# Fitting a nanobody to a charged sheet and its loops

The site on this DUF6907 domain-containing protein from Nocardioides sp. mixes two kinds of chemistry. Its strands expose valines and leucines right beside arginines, and the neighbouring loops are rich in acids. A binder has to cover the greasy patches without stranding the charges around them.

Target sequence: MNAPSHPGLGSDDACPPWCRRDHTAGDHPEDRHHQSSAHLVAMVTGRPTLDPDDQAQPVSAVIRLVRRLGSETTWLELLSEEGPEVRLVVTTESARRLLLDVQRLLTTAET

Starting nanobody: EVQLVESGGGLVQAGGSLRLSCVASGIILEEEMMAWYRQPPGNERDWVATILDERIKYADSVKGRFTVSRDNAKNTLYLQMNSLEPEDTATYYCWDMFENIWGQGTLVTVSS

Predicted structure:
Amino acid sequence: MNAPSHPGLGSDDACPPWCRRDHTAGDHPEDRHHQSSAHLVAMVTGRPTLDPDDQAQPVSAVIRLVRRLGSETTWLELLSEEGPEVRLVVTTESARRLLLDVQRLLTTAET
Amino acid sequence: EVQLVESGGGLVQAGGSLRLSCVASGIILEEEMMAWYRQPPGNERDWVATILDERIKYADSVKGRFTVSRDNAKNTLYLQMNSLEPEDTATYYCWDMFENIWGQGTLVTVSS
Repeated sequence: MNAPSHPGLGSDDACPPWCRRDHTAGDHPEDRHHQSSAHLVAMVTGRPTLDPDDQAQPVSAVIRLVRRLGSETTWLELLSEEGPEVRLVVTTESARRLLLDVQRLLTTAET
Repeated sequence: EVQLVESGGGLVQAGGSLRLSCVASGIILEEEMMAWYRQPPGNERDWVATILDERIKYADSVKGRFTVSRDNAKNTLYLQMNSLEPEDTATYYCWDMFENIWGQGTLVTVSS
């Protein structure tokens, strides 16, 4: 896909379709990230134990895509909104691999 | 480079109030998932509050007494602490969760 060309060196500066940030005139240097909308995920976390009264805790987490301006690397972040903190920040390539491996593992754990 | 600098700590009597600031550079706070944590003397860091956009979550121990806010023009995150108790004595930190960057902290001492 090479039909469109960007004037100057700004092709890596263009907003991807998932970016919700407004990068119009006057962007501060610290405003060098593309970010998607936040997706909320309800999760149950806890310490899995042999006790049937496991201390499972419902938490909300946020999933977003983030890419620094001028970078080719896009990150997926999964961050809890509550303590204890959950923090996962990986490249989208790693996230895709993780998704496939988790899906395969879960298939073996069911049916 | 992302930097976070907390300020506004000090000595206050129980029942008093303080306002903490976290000034950021290298990011735009408005769109970051940010948190306040505190570390009581000799103890582990405890979660205080988390903010993303208009969603703010507080630890049960501070609900109703602490309020998080932002000033986007100053790229500054605030923690308004009211009805302070001696158990609130700690070093308070702000945290940029995506960048995994912490400030150096500001000490709050609440005397009885």

The structures and binding effects described here are plausible, but they are only predictions, not measurements. Numbering is sequential along each chain. Edited residues always belong to the nanobody, and the starting design served as the first lead.

## Lysine in place of Gly26, glutamine in place of Glu99

As a result of these edits, predicted affinity held, and the lead was kept. Position 26 in CDR1 made no steady contact either way. In CDR3, Gln99 gave up a salt bridge to target Arg68, suggesting that this bridge contributed little.

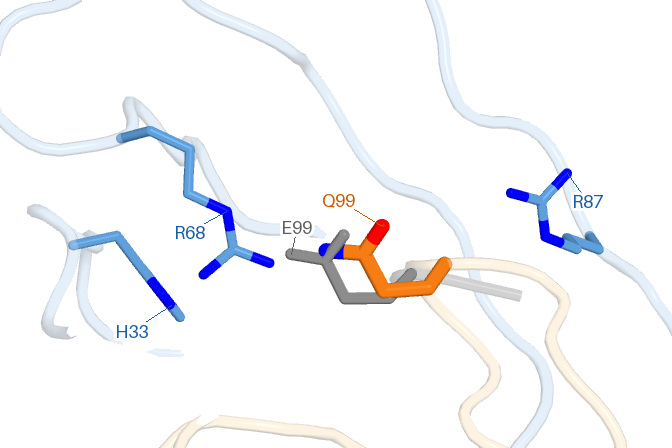
Glutamine in place of Glu99 near target His33, Arg68 and Arg87, with the old side chain gray, the new orange and the target blue. These views use one predicted model apiece and draw its polar contacts as dashes; the description keeps to bonds found in a majority of the models.

## Arginine in place of Thr50, valine in place of Leu52

There was reason to expect much weaker binding from this CDR2 mutant, which could not be docked reliably. Thr50 had hydrogen-bonded to the backbone of target Glu81, and Leu52 had rested on target Val62. Arginine may have been too bulky, or valine too short.

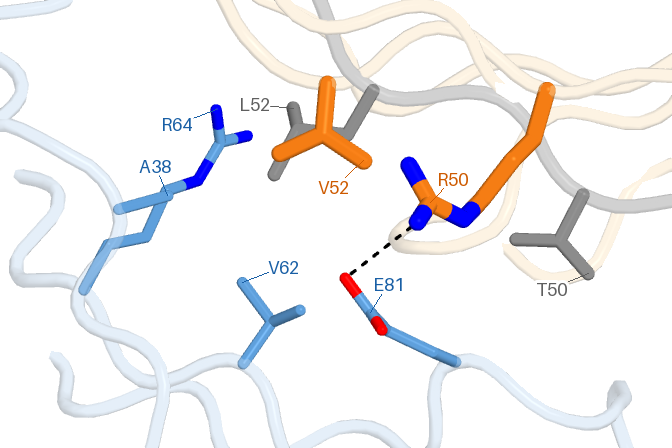
Arg50 and Val52 with target Val62 and Glu81.

## Valine in place of Ile27, threonine in place of Ile28, aspartate in place of Glu31, serine in place of Arg55

Predicted binding deteriorated against the current lead, and no dependable pose emerged. Ile28 had lain against target Glu30 and Asp31, while Glu31 and Arg55 had paired with target Arg21 and Glu81, respectively. With so many contacts altered, no single edit could be blamed.

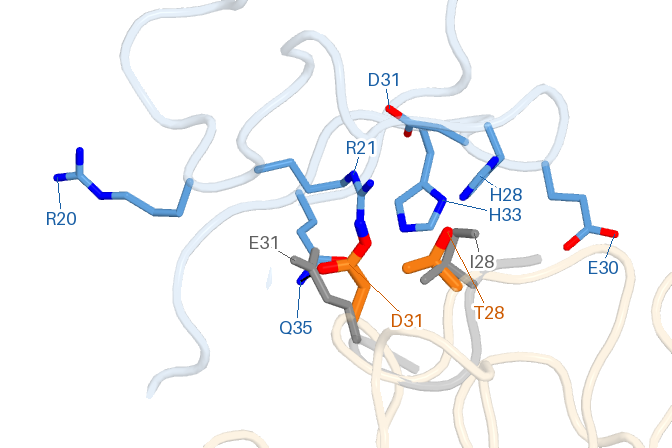
Thr28 and Asp31 with target Arg21, Glu30 and Asp31.

## Glutamine in place of Met33, glutamate in place of Asn100

Predicted affinity after these edits was greatly reduced, with no convincing placement. Met33, in CDR1, had covered target Val62 and Leu79, a hydrophobic patch that probably suits a polar amide poorly. Asn100, in CDR3, had leaned on target Arg87.

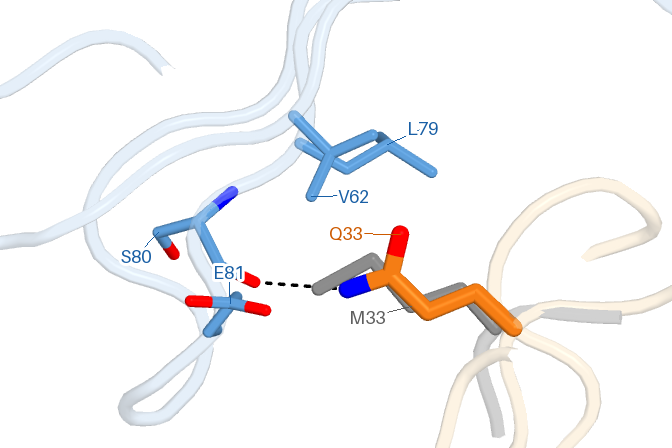
Gln33 with target Val62, Leu79 and Glu81.

## Serine in place of Gly26, aspartate in place of Glu31

With these edits, predicted affinity increased, and the mutant became the current lead. Asp31 kept the salt bridge to target Arg21 and the backbone hydrogen bond to target Arg64, and added a bridge to target Arg32 and a backbone bond to target Gln35. The shorter acid seemed to fit this basic corner well, whereas Ser26 only grazed the target.

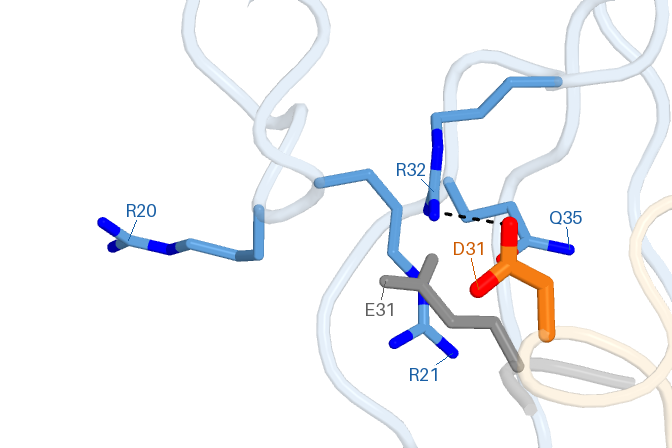
Asp31 with target Arg21, Arg32 and Gln35.

## Histidine in place of Glu32, lysine in place of Met33, tyrosine in place of Leu52, leucine in place of Asp53

These edits were expected to weaken binding sharply, and the model found no reliable complex. Lys33 brought a charge to the position covering target Val62 and Leu79, and Leu53 removed the acid paired with target Arg21. Either could have hurt, and the other edits could not be judged separately.

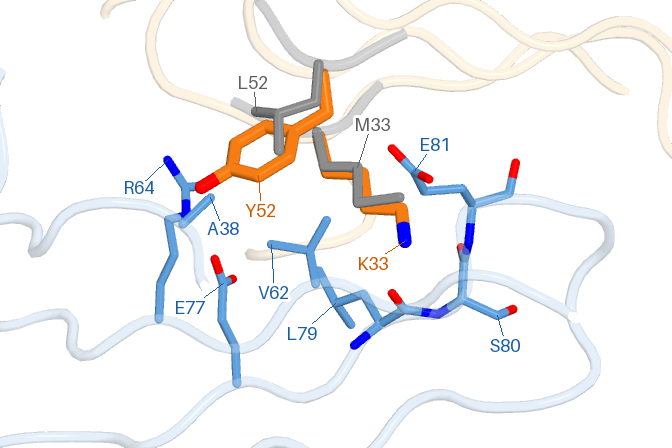
Lys33 and Tyr52, laid onto the earlier pose, with target Val62, Arg64 and Leu79.

## Arginine in place of Ile27, valine in place of Glu99

Modelled binding fell below that of the current lead. Arg27 found a salt bridge to target Asp27, but Val99 lost glutamate's links to target His33 and Arg68. The pose shifted, and the nanobody's Asp31 lost its bridge to target Arg32, so the new ion pair apparently did not cover the losses.

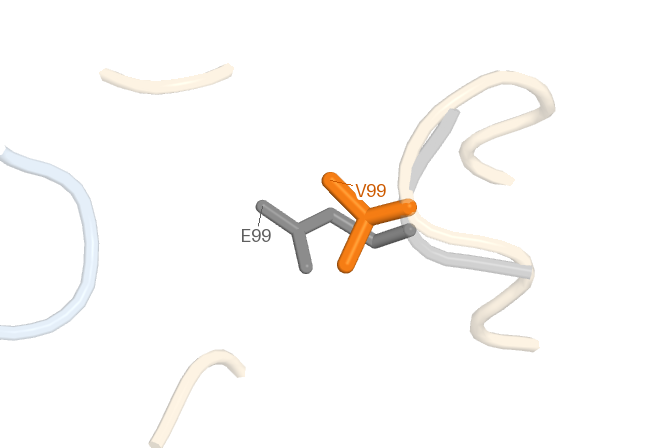
Valine in place of Glu99, with the old binder laid onto the new pose and no target residue close enough to draw.

## Leucine in place of Ile27, tryptophan in place of Asp53

Computed affinity was much reduced, and the pose became uncertain. Ile27 had hardly met the target, so suspicion fell on CDR2, where a large indole replaced the acid that had paired with target Arg21.

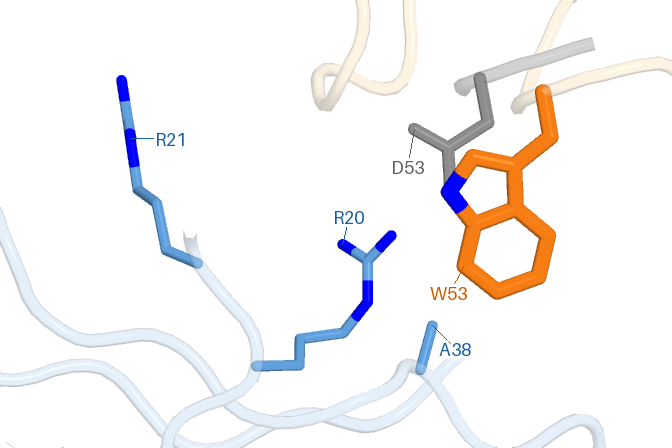
Trp53 with target Arg20, Arg21 and Ala38.

## Phenylalanine in place of Leu52, arginine in place of Trp95, leucine in place of Phe98, aspartate in place of Glu99

As a result, predicted affinity rose, and all four edits were carried forward. Where leucine had reached only target Val62, Phe52 also covered Ala38 and Arg64. Arg95 traded packing on target Arg87 for a salt bridge to target Glu85, despite now lying near a like charge. Leu98 kept hold of target Val66, Glu77 and Val89, while Asp99 let go of target His33 and Arg68. The broader ring and new ion pair were plausible contributors, though neither was isolated.

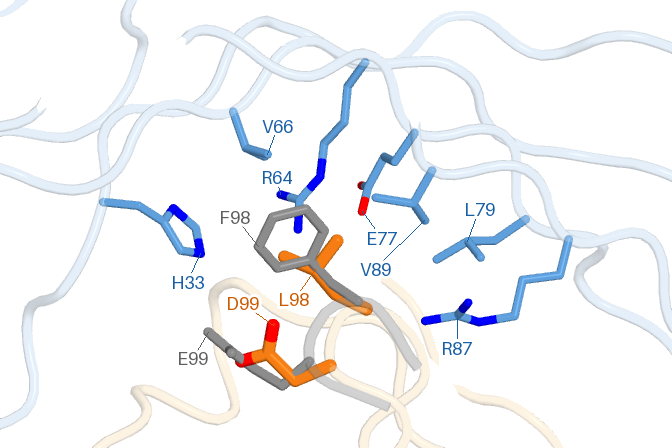
Leu98 and Asp99 with target Val66, Glu77, Arg87 and Val89.

## Valine in place of Ile28, proline in place of Arg55

There was reason to expect far weaker binding here. The smaller Val28 kept target His28 and Asp31 but no longer reached target Arg21 or Glu30. Pro55 lost both arginine's packing on target Leu40 and its bridge to target Glu81, so CDR1 and CDR2 appeared to loosen together.

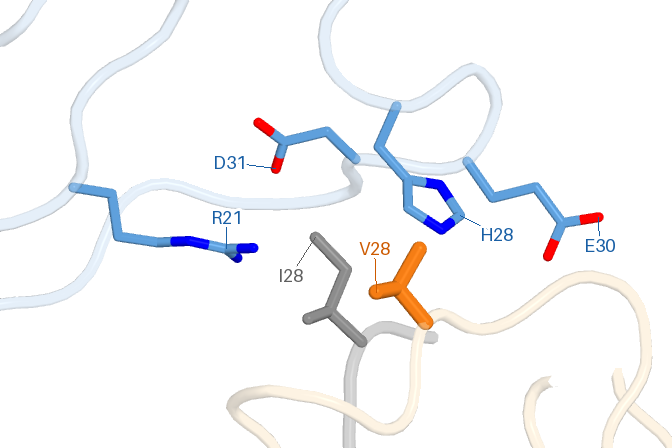
Val28 with target Arg21, His28, Glu30 and Asp31.

## Phenylalanine in place of Lys57, lysine in place of Leu98

Predicted binding deteriorated relative to the current lead. The nanobody adopted a different pose, with Phe57 touching more of the target but lacking lysine's bridge to target Glu82. Lys98 left target Val66 and Val89, as one might expect of a charge offered a greasy patch.

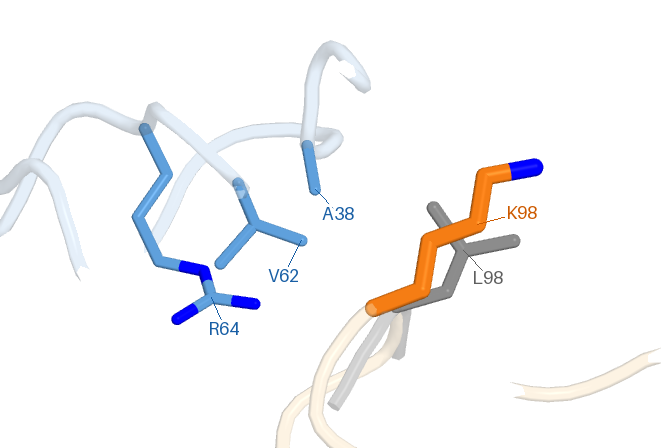
Lys98 with target Ala38, Val62 and Arg64, the old binder laid onto the new pose.

## Leucine in place of Phe52, asparagine in place of Arg95

Predicted affinity after this pair was reduced. Leu52 retreated to target Val62 alone, and Asn95 could not replace the salt bridge to target Glu85. This supported the value of the ring, the arginine or both.

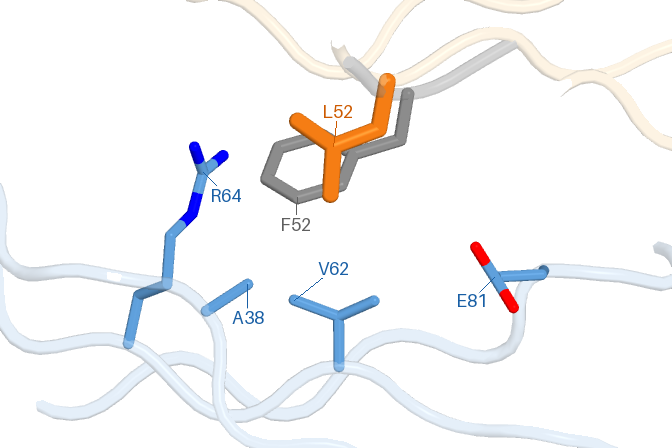
Leu52 with target Ala38, Val62 and Arg64.

## Glutamate in place of Asp31, serine in place of Glu32

As a result, modelled affinity decreased. Glu31 preserved most of aspartate's contacts and even avoided a close approach to the target's own Asp31. Ser32, however, lost a hydrogen bond to target His33 and a salt bridge to target Arg64, which looked the likelier cost.

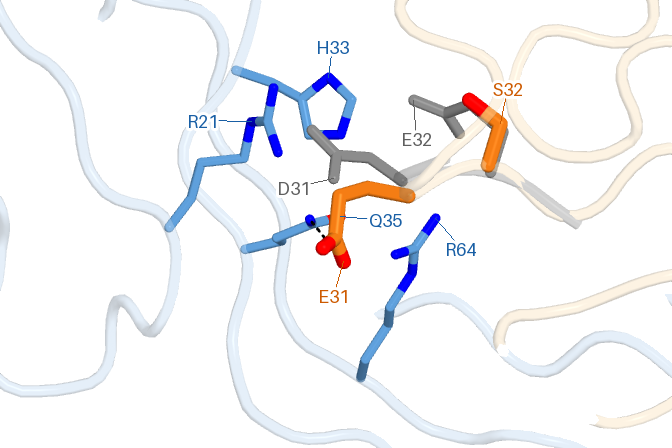
Glu31 and Ser32 with target Arg21, His33, Gln35 and Arg64.

## Serine in place of Phe52, isoleucine in place of Arg95

This mutant was expected to bind more weakly. Ser52 was too small to cover target Ala38, Val62 and Arg64, and Ile95 offered target Glu85 no partner. Because both positions again changed together, their contributions stayed entangled.

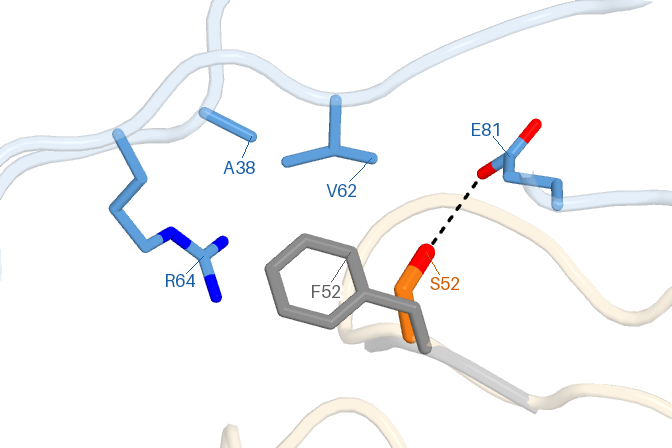
Ser52 with target Ala38, Val62 and Arg64.

## Phenylalanine in place of Met97, glutamate in place of Asn100

Computed binding slipped below the current lead's. Yet Phe97 gained packing on target Leu79, and Glu100 formed a bridge to target Arg87. Glu100 also sat near target Glu85, which may have repelled it, but the contacts did not fully explain the result.

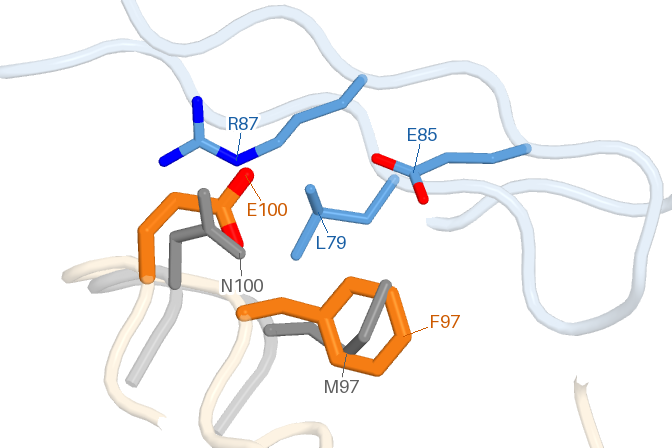
Phe97 and Glu100 with target Leu79, Glu85 and Arg87.

## Lysine in place of Ser26, methionine in place of Ile28, lysine in place of Arg55, isoleucine in place of Leu98

Predicted affinity was greatly reduced, and no trustworthy pose remained. The last three edits looked conservative, but each reshaped a residue fitted to the target: Ile28 against the His28 loop, Arg55 against Leu40 and Glu81, and Leu98 against Val66 and Val89. The culprit could not be identified.

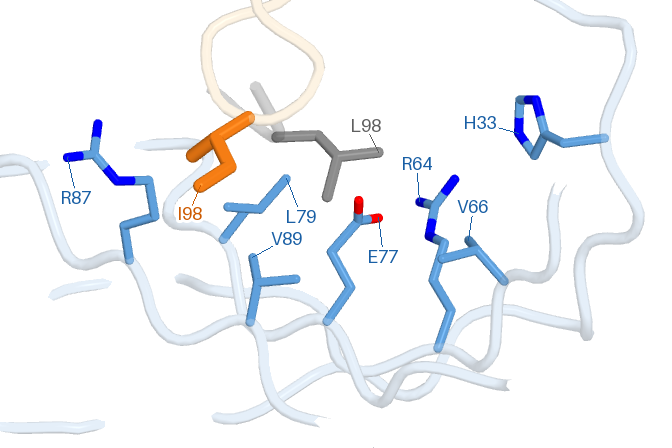
Ile98 with target Val66, Glu77 and Val89.

## Leucine in place of Ile27, lysine in place of Met97

With these edits, predicted affinity increased, and the mutant took over as the current lead. Leu27 made a main-chain hydrogen bond with target Glu30, which isoleucine had only brushed. Lys97 kept the backbone bond to target Arg87 and added a hydrogen bond to the backbone of target Ser80. Its amine probably suited the edge of the acidic loop, although either edit could have supplied the gain.

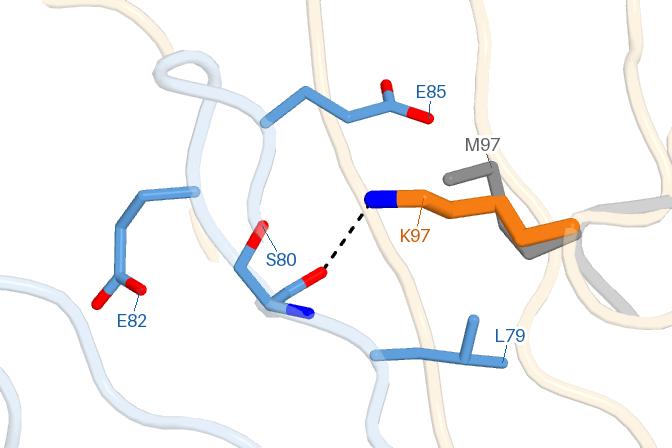
Lys97 with target Ser80, Glu82 and Glu85.

## Glycine in place of Ser26, threonine in place of Ile56

There was reason to expect neither stronger nor weaker binding, so the lead stood. Gly26 made the same backbone bonds to target Glu30 and Arg32, suggesting that the serine side chain was dispensable. Position 56 in CDR2 made no lasting contact in either form.

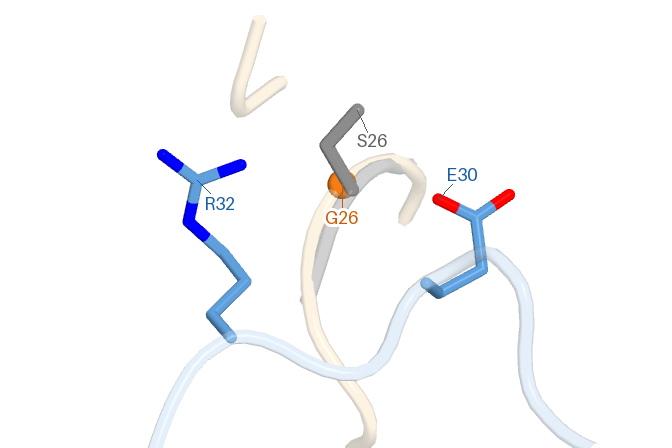
Gly26 with target Glu30 and Arg32.

## Arginine in place of Glu32, methionine in place of Lys97

Predicted binding deteriorated against the current lead. Arg32 reversed the charge that had paired with target Arg64 and nearly lost touch with target His33. Met97 gave up the bond to target Ser80, and either loss could account for the decline.

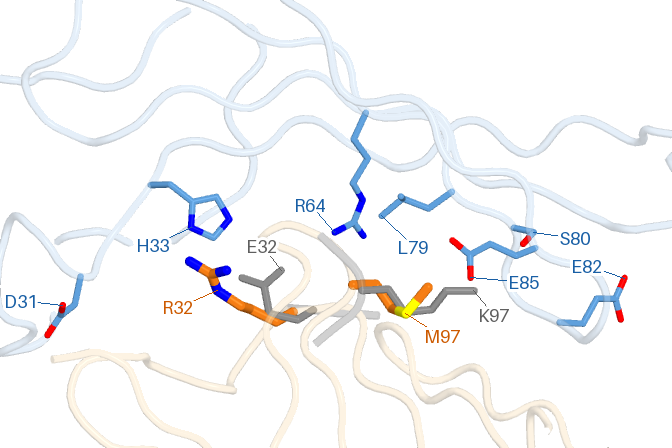
Arg32 and Met97 with target His33, Arg64 and Ser80.

## What the predictions favor on this target

The best design was the mutant that introduced Leu27 and Lys97, having inherited Ser26, Asp31, Phe52, Arg95, Leu98 and Asp99. It was predicted to bind far better than the start, with moderate confidence in its interface.

Final nanobody: EVQLVESGGGLVQAGGSLRLSCVASSLILEDEMMAWYRQPPGNERDWVATIFDERIKYADSVKGRFTVSRDNAKNTLYLQMNSLEPEDTATYYCRDKLDNIWGQGTLVTVSS

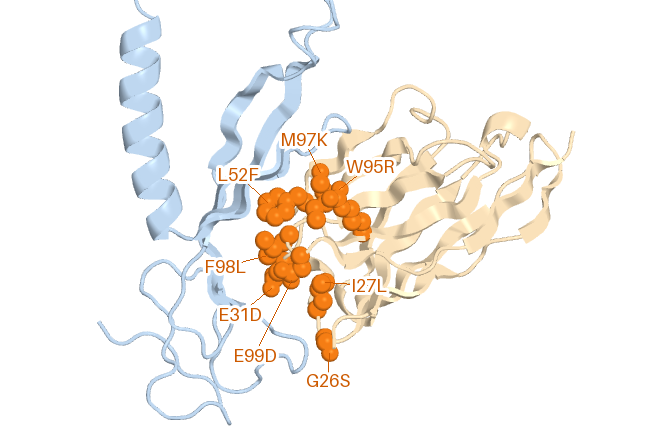
The final complex, with the target pale blue, the binder pale orange and side chains that differ from the start as orange spheres.

The predictions favored acids at nanobody positions 31 and 32, facing target Arg21 and Arg64, with Ile28 and the CDR1 backbone holding the loop around target Glu30. Over the strands they favored hydrophobic residues: Met33 on target Val62 and Leu79, Phe52 on Ala38 and Val62, and Leu98 on Val66 and Val89. Along the target's acidic loop they favored cations and hydrogen-bond donors, with Thr50 and Arg55 at target Glu81, Lys57 at Glu82, Arg95 at Glu85 and Lys97 at the Ser80 backbone. Positions 26, 56 and 99 looked more forgiving.

Since edits always came in groups, the warnings are inferences too. The predictions argued against polar or charged residues at 33 and 98, smaller side chains at 28 and 52, bulk at 50, loss of the acids at 32 and 53, and replacement of Arg55.